Interviewer: The target is an antibiotic biosynthesis monooxygenase from Chloroflexota: MFVVCNRVSIHPDHAPQFEAMFMSRAHKVDQMPGFVSFQLLKPMKASDGYVVMVTWESKEHYHAWLKSESFHQGHSRTGSLPEGTMTSPQTIELYELLEHTRAEVS

The starting binder is a nanobody, numbered sequentially: QVQLVESGGGLVQAGGSLTLSCVASGRTSILLTMGWFRQAPGKEREFVAAIQLQRGPTNYADSVKGRFTISRDDAKNTVYLQMNSLKPEETAVYYCAASFDFDVSENPKDYDYWGQGTQVTVSS

In silico complex, binder last:
């Protein structure tokens, strides 16, 4: 499996609008071929950034999503956030998932 | 919806210098690597140089090491190729390429977007 992390530094005054936007967008990417999971991580330490983490079955599925109409439509709404919401350029990180152990559901 | 536009090509005498520019537009935030390839008439497209856009590792073809420098201006979404000590055999169309991956790859098949090219002619 293939994991994509997008790290973003968010101005505290704009964090609620940022969180609401991504919570409403999460359910569009989950319809894409090869989608596994979406996680939005809020930093507990002020100097850390938010992490948007999407897990895919393969790198090829991620690349296909980047070229898709669903991706382009979903990202046309990013400009609705207030100016200055991101305090630094985003950082994209790519990972091969070597192990994913989950708790048993009782 | 990424577009790459090269500029800066032209005619230069052997031993001279040129700077090529590649401006990326559209959804450029998904691009992680940009590079330069060249193609002389009747030849295969060959690797020249590539740069990783977030943390800047570079790769150069052996034939251009020490003479060519790839660099970037993130504010302008632009990648540059400074070409010094040019040789007549470096006459070619120079293409900008971009990729979703961090690999500063020499393989054209690893690049997802391409520009239209700019002609460089080196006279003897």
């Amino acid at each position: 499996m293939f994991v994509v992390c997008n790290r973003v530094s968010i101005h505290p005054d704009h964090a609620p609008q940022f969180e609401a936007m991504f919570m409403s967008r999460a359910h569009k990417v989950d319809q894409m071929p090869g989608f596994v999971s979406f996680q939005l991580l809020k930093p507990m330490k002020a100097s850390d950034g938010y992490v948007v983490m999407v897990t895919w079955e393969s790198k090829e599925h991620y690349h296909a999503w980047l070229k898709s109409e669903s991706f382009h439509q979903g990202h046309s709404r990013t400009g609705s956030l207030p100016e200055g919401t991101m305090t630094s350029p985003q950082t994209i990180e790519l990972y091969e998932l070597l192990e994913h152990t989950r708790a048993e559901v009782s | 919806q990424v577009q790459l536009v090269e500029s800066g090509g032209g005619l230069v005498q052997a031993g001279g210098s040129l700077t090529l520019s590649c401006v990326a537009s559209g959804r450029t935030s998904i691009l992680l690597t940009m590079g330069w390839f060249r193609q002389a008439p009747g030849k295969e497209r060959e690797f020249v140089a590539a740069i990783q856009l977030q943390r800047g590792p570079t790769n150069y073809a052996d034939s251009v090491k020490g003479r060519f420098t790839i660099s970037r201006d993130d504010a302008k979404n632009t990648v540059y190729l400074q070409m010094n000590s040019l040789k007549p055999e470096e006459t070619a169309v120079y293409y900008c390429a971009a990729s979703f991956d961090f690999d500063v790859s020499e393989n054209p098949k690893d690049y997802d977007y391409w520009g239209q090219g700019t002609q460089v002619t080196v006279s003897s």

Where does it sit?

Designer: Across the target's helical residues from Lys59 to His72 and its strand from Thr91 to Leu94. All structures and binding effects here are predictions, and experiments might disagree. Changes are to the binder, and the residues it touches are the target's. The parent is the best design so far.

Interviewer: In CDR3, Phe102 packs on Glu93 and Leu94, Glu106 has no steady contact, and Asp112 grazes Lys67. Does F102N/E106R/D112E raise binding?

Designer: It does in the prediction, and becomes the parent. Asn102 keeps Leu94, Arg106 stays free, and binder Arg27 loses Phe71. Glu112 forms a salt bridge with Lys67, probably through its longer reach, though no change is isolated.

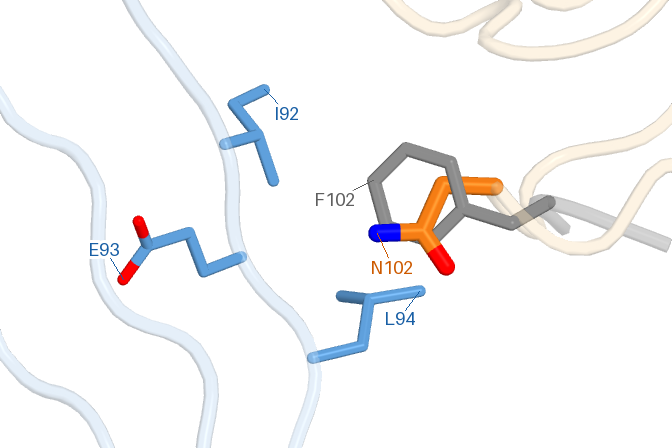
F102N near target Ile92, Glu93 and Leu94, with old side chains gray, new ones orange and target residues blue. The close-ups each come from a single predicted structure, whose polar contacts are dashed; the text goes by what most predictions agree on, which may be fewer bonds.

Interviewer: Phe100 packs on His63, Leu66 and Lys67; Asp101 pairs with Lys59 and hydrogen-bonds to His63; Tyr113 grazes Lys67. Which binds more tightly, F100Y/D101Y/Y113M or the parent?

Designer: The parent, by a wide predicted margin. The candidate has no reliable placement, perhaps because tyrosine cannot replace aspartate's charge opposite Lys59.

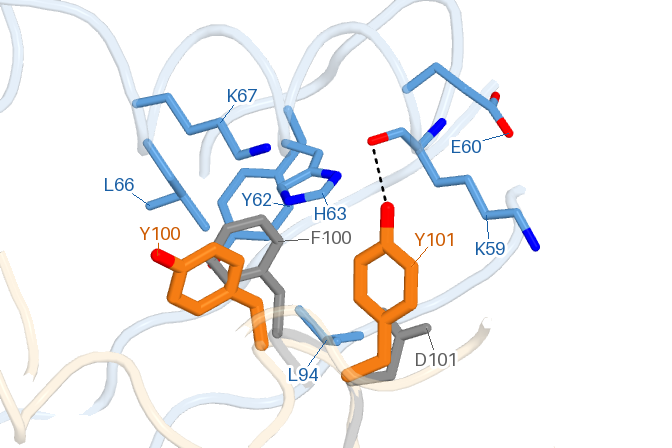
D101Y/F100Y near target Lys59, His63, Leu66 and Lys67.

Interviewer: CDR1's Arg27 rests on His72. Does R27N/F100S/Y113R, which also replaces the helix contacts at 100 and 113, compromise recognition?

Designer: Yes, severely, the model suggests, and the pose is uncertain. Small, polar serine probably leaves Leu66 uncovered.

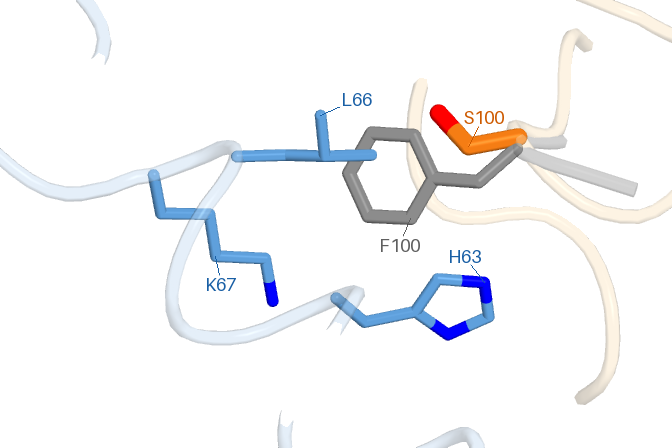
F100S near target His63, Leu66 and Lys67.

Interviewer: In CDR2, Gln52 makes no lasting contact and Arg55 brushes Thr91. Would Q52D/R55G loosen the hold?

Designer: No, the predicted hold tightens greatly, making this the parent. Neither new residue steadily touches the target, although binder Arg27 gains a hydrogen bond to His72. Contacts hardly explain so large a gain; glycine may let the loop settle better.

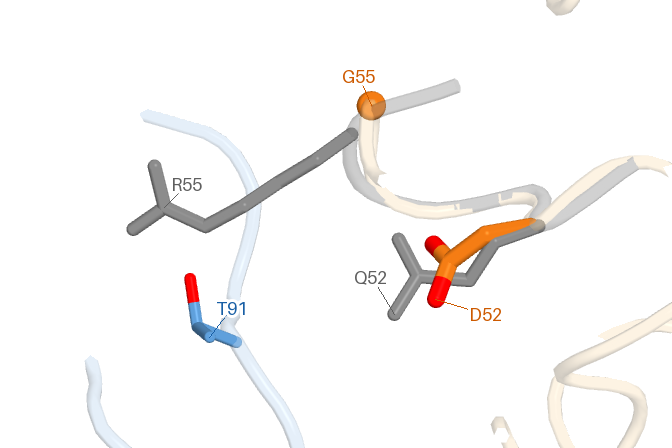
R55G/Q52D near target Thr91.

Interviewer: Gln54 packs on Thr91 and Ile92 and hydrogen-bonds to Ile92's backbone. With Phe100 on the helix, does Q54M/F100Y bind less or more avidly?

Designer: Far less avidly, by prediction, with no dependable pose. Methionine lacks glutamine's hydrogen-bonding amide, and tyrosine's hydroxyl may fit poorly against the helix.

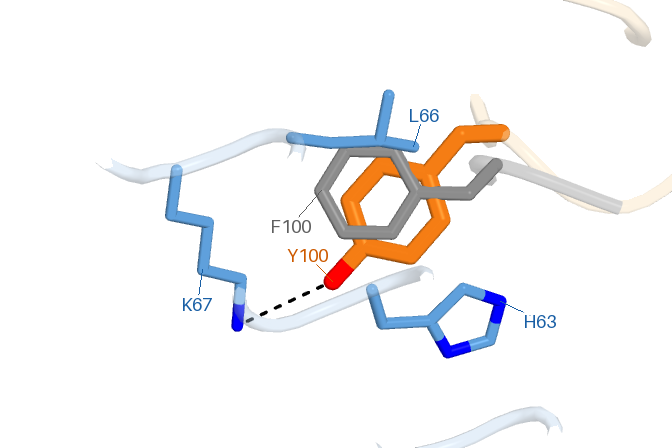
F100Y near target His63, Leu66 and Lys67.

Interviewer: CDR1's Leu32 lies against Ile92 and Leu94, while Tyr113 skims Lys67. Where does L32I/Y113W stand?

Designer: Far behind the parent in computed binding, and not convincingly docked. Isoleucine branches nearer the backbone, which may spoil the fit, but tryptophan's bulk could also be responsible.

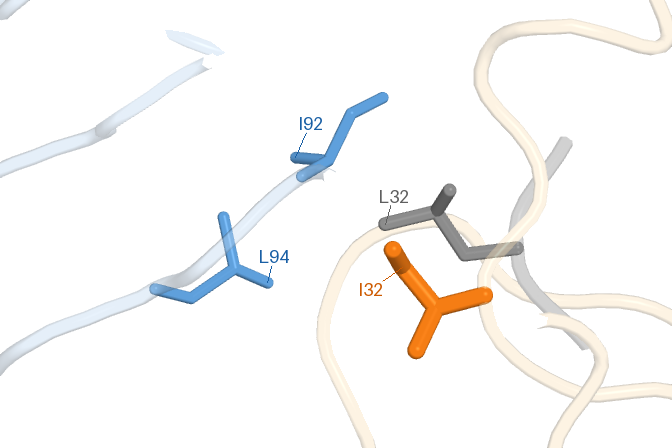
L32I near target Ile92 and Leu94.

Interviewer: Arg27 now pairs with Glu69 and bonds to His72, Ile30 packs on Leu66 and Phe71, and Phe100 covers the helix. Does R27Y/I30T/F100D raise binding?

Designer: No, predicted binding falls sharply. Tyr27 shifts to Phe71 and His75, Thr30 adds Ile92, and binder Ser29 gains a backbone hydrogen bond to Gln90. But Asp100 keeps only Leu66, binder Asn102 leaves Leu94, and both salt bridges from 27 and 112 disappear. Charge beside Leu66 is probably costly.

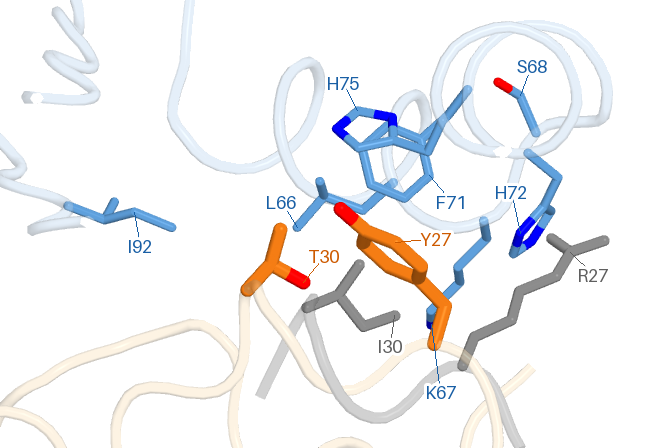
R27Y/I30T near target Leu66, Phe71, His72, His75 and Ile92.

Interviewer: Ile30 and Phe100 share Leu66, and Glu112 pairs with Lys67. Which binds more tightly, I30V/F100E/E112G or the parent?

Designer: The parent is predicted to, by far. Val30 keeps both contacts and binder Arg27 bonds to Leu66's backbone, but neither Glu100 nor Gly112 holds Lys67. Again, an acid seems ill suited to covering Leu66.

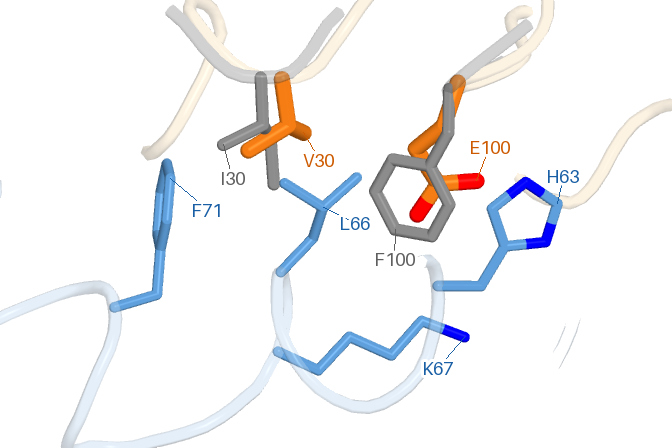
F100E/I30V near target His63, Leu66, Lys67 and Phe71.

Interviewer: Gly55 has no steady contact, and Glu112 has its salt bridge. Does G55K/E112D compromise recognition?

Designer: Yes, modelled recognition suffers greatly. Lys55 only brushes Thr91, and Asp112 grazes His63 instead of pairing with Lys67. This roughly reverses two earlier changes, so either the shorter acid or a long, positive residue at 55 could matter.

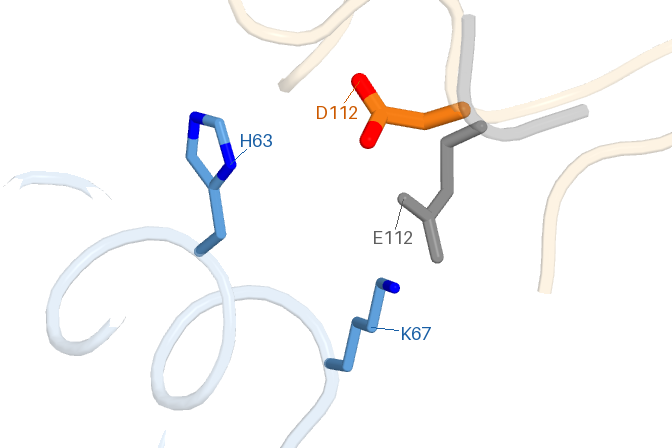
E112D near target His63 and Lys67.

Interviewer: Leu32 and Asn102 both touch Leu94, with Phe100 on the helix. Would L32F/F100W/N102L loosen the hold?

Designer: Yes, it is expected to loosen drastically, and no clear pose emerges. Two larger aromatic side chains may overcrowd the interface.

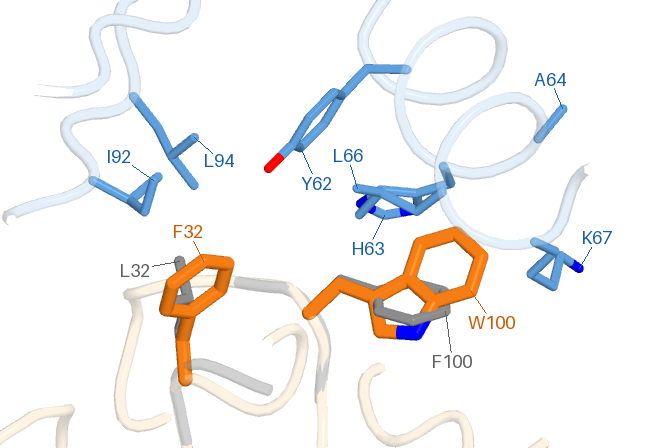
F100W/L32F overlaid on the parent's pose, near target His63, Leu66, Ile92 and Leu94.

Interviewer: Phe100 and Glu112 both contact Lys67. Does F100M/E112Q bind less or more avidly?

Designer: More avidly in the model, so it becomes the parent. Met100 keeps His63, Leu66 and Lys67, Gln112 merely skims His63, and binder Arg27 loses its hydrogen bond to His72. Flexible, nonpolar methionine may mould to the helix better. Evidently the Lys67 salt bridge is dispensable here.

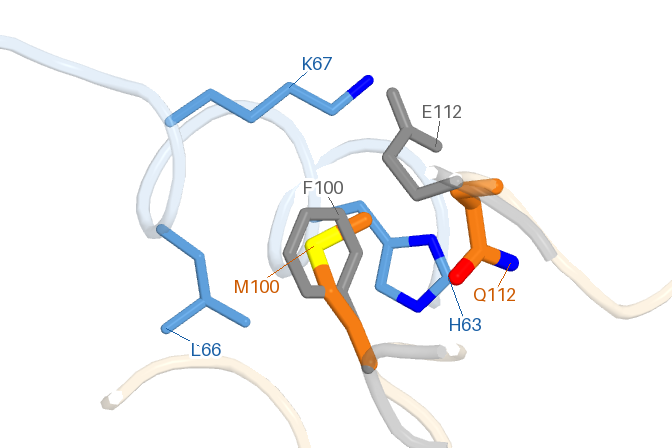
F100M/E112Q near target His63, Leu66 and Lys67.

Interviewer: Ser29 grazes Phe71, and Leu32 sits on Ile92 and Leu94. Where does S29H/L32F stand?

Designer: Far behind in predicted binding, without a trustworthy pose. Both changes add rings where space may be limited.

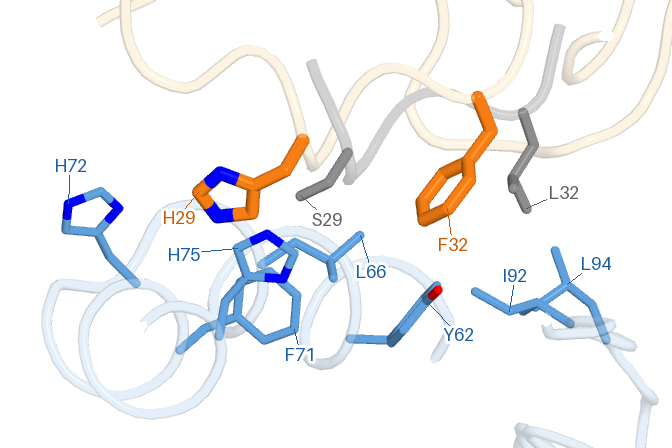
L32F/S29H near target Phe71, Ile92 and Leu94.

Interviewer: Met100 packs on the helix, and Asp101 holds Lys59 and His63. Does M100T/D101W raise binding?

Designer: No, computed binding drops steeply and placement is unresolved. Threonine probably lacks methionine's reach, and tryptophan cannot form a salt bridge.

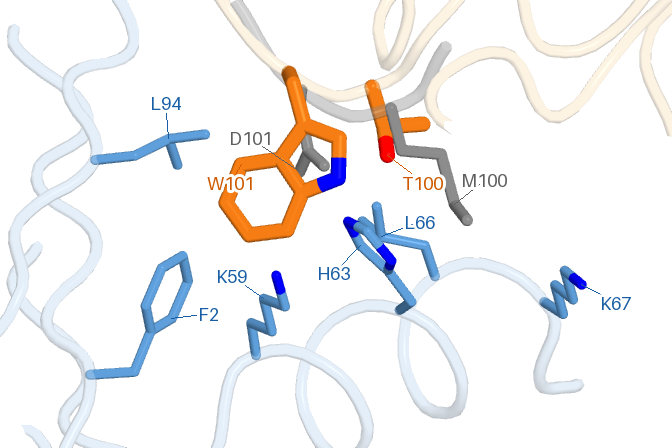
M100T/D101W near target Lys59, His63, Leu66 and Lys67.

Interviewer: Gln54 bonds to Ile92, Met100 covers Leu66, and Asn102 touches Leu94. Which binds more tightly, Q54G/M100L/N102F or the parent?

Designer: The prediction strongly favors the parent and cannot place the candidate. Leucine stays nonpolar and Phe102 docked in the starting design, so losing glutamine's amide is my main suspect.

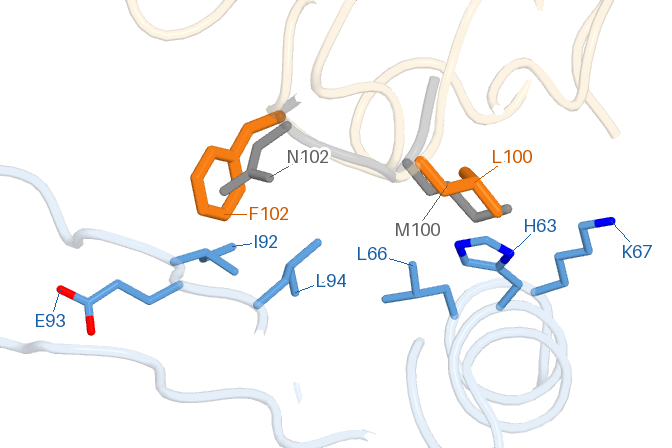
M100L/N102F near target His63, Leu66, Glu93 and Leu94.

Interviewer: Leu32 packs on the strand, and Tyr113 brushes Lys67. Does L32F/Y113I compromise recognition?

Designer: Yes, predicted recognition falls badly, with no settled pose. Every candidate carrying Phe32 has fared this way, suggesting a tight space, though it never appears alone.

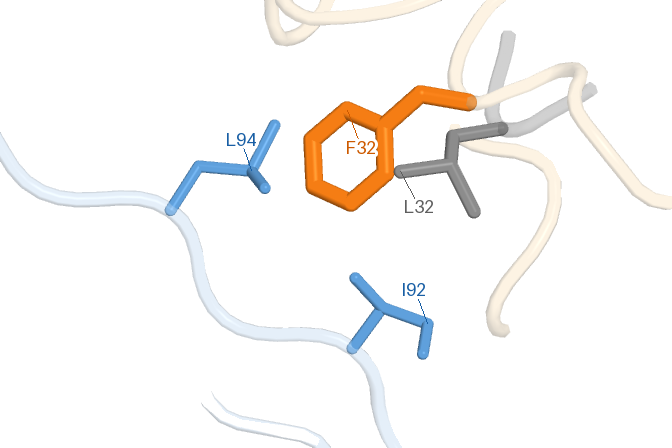
L32F near target Ile92 and Leu94.

Interviewer: Met100, Asp101 and Asn102 touch Leu66, Lys59 and Leu94 respectively. Would M100K/D101L/N102Y loosen the hold?

Designer: Yes, greatly, according to the model, which finds no firm pose. Adding a positive charge and removing a negative one likely suits target Lys59 and Lys67 poorly.

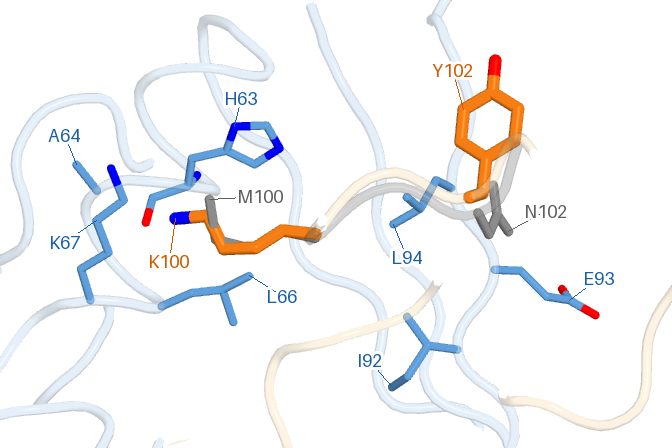
N102Y/M100K overlaid on the parent's pose, near target Leu66, Lys67 and Leu94.

Interviewer: Arg27 pairs with Glu69, Asp101 with Lys59, and Asn102 meets Leu94. Does R27Y/D101Y/N102F bind less or more avidly?

Designer: Much less avidly, as computed, and its position is doubtful. Trading two salt bridges for rings is the likely cost.

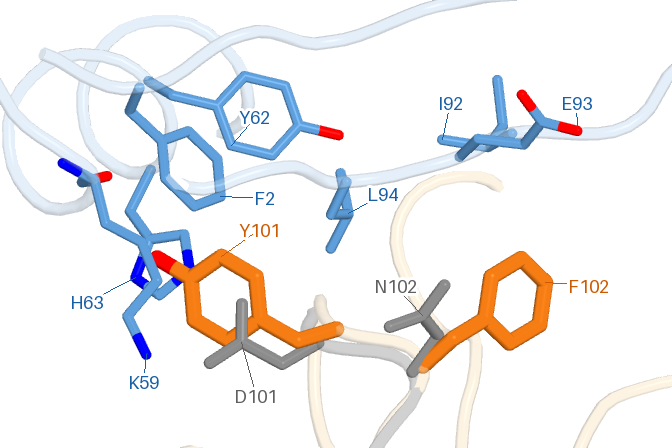
D101Y/N102F overlaid on the parent's pose, near target Lys59, His63 and Leu94.

Interviewer: Gln54 holds Thr91 and Ile92, while Gln112 skims His63. Where does Q54V/Q112L stand?

Designer: Far behind in predicted binding, with no credible docking. Like methionine and glycine, valine offers no side-chain hydrogen bond to Ile92's backbone.

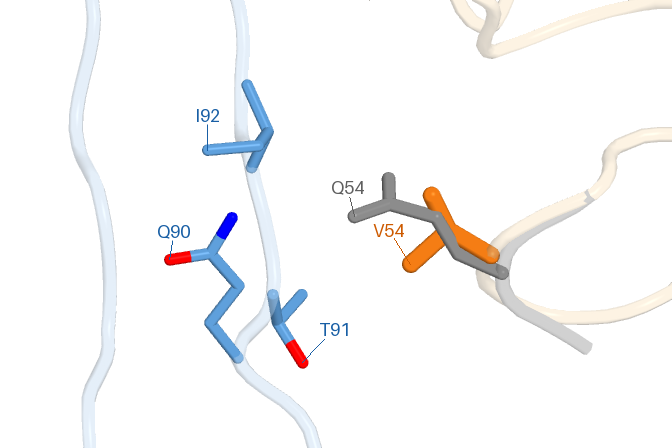
Q54V overlaid on the parent's pose, near target Gln90, Thr91 and Ile92.

Interviewer: Asn102 packs on Leu94; Gln112 and Tyr113 graze His63 and Lys67. Does N102Y/Q112R/Y113R raise binding?

Designer: No, predicted binding plunges and the pose is indeterminate. Two arginines near Lys67 may be repelled, though tyrosine could contribute.

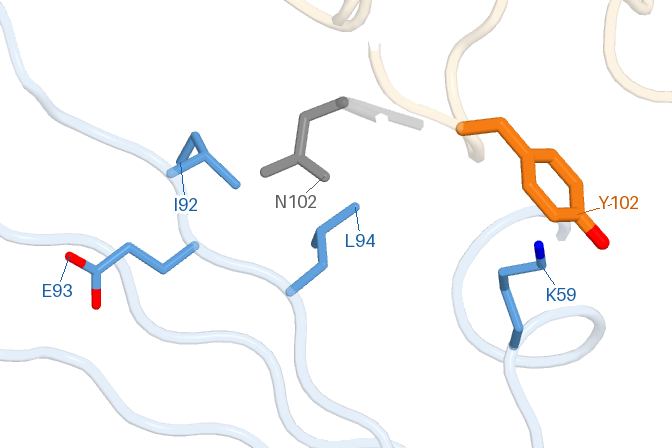
N102Y overlaid on the parent's pose, near target Glu93 and Leu94.

Interviewer: Which design is best overall?

Designer: The one carrying Q52D/R55G/F100M/F102N/E106R/D112Q, with a confidently modelled interface and far better predicted binding than the start: QVQLVESGGGLVQAGGSLTLSCVASGRTSILLTMGWFRQAPGKEREFVAAIDLQGGPTNYADSVKGRFTISRDDAKNTVYLQMNSLKPEETAVYYCAASMDNDVSRNPKDYQYWGQGTQVTVSS

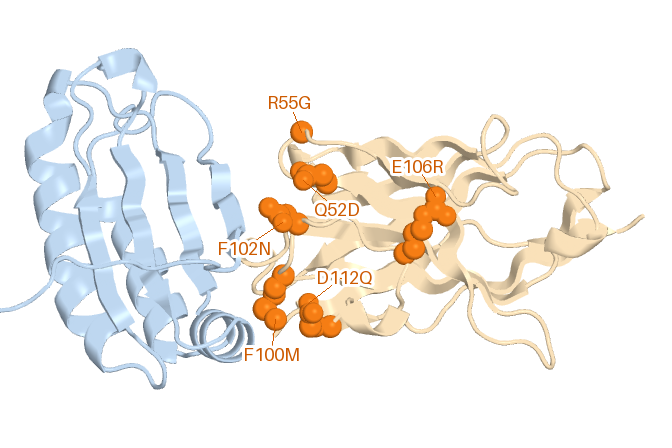
The final complex, target pale blue and binder pale orange, with side chains that differ from the start as orange spheres.

Interviewer: What does this target want from a binder?

Designer: The predictions favor nonpolar packing flanked by polar anchors. Binder Ile30 covers target Leu66 and Phe71, Leu32 fits Ile92 and Leu94, and methionine or phenylalanine at 100 lies across His63, Leu66 and Lys67. Around them, binder Arg27 pairs with Glu69, Asp101 holds Lys59 and His63, Gln54 bonds to Ile92's backbone, and the small Asn102 suffices against Leu94. Glycine at 55 alongside Asp52 is also favored.

They disfavor rings at 32, charged, small or bulkier residues at 100, and loss of the acid at 101 or the amide at 54. Every candidate replacing Tyr113 also fares poorly. Since changes always come in groups, each single-position preference remains an inference.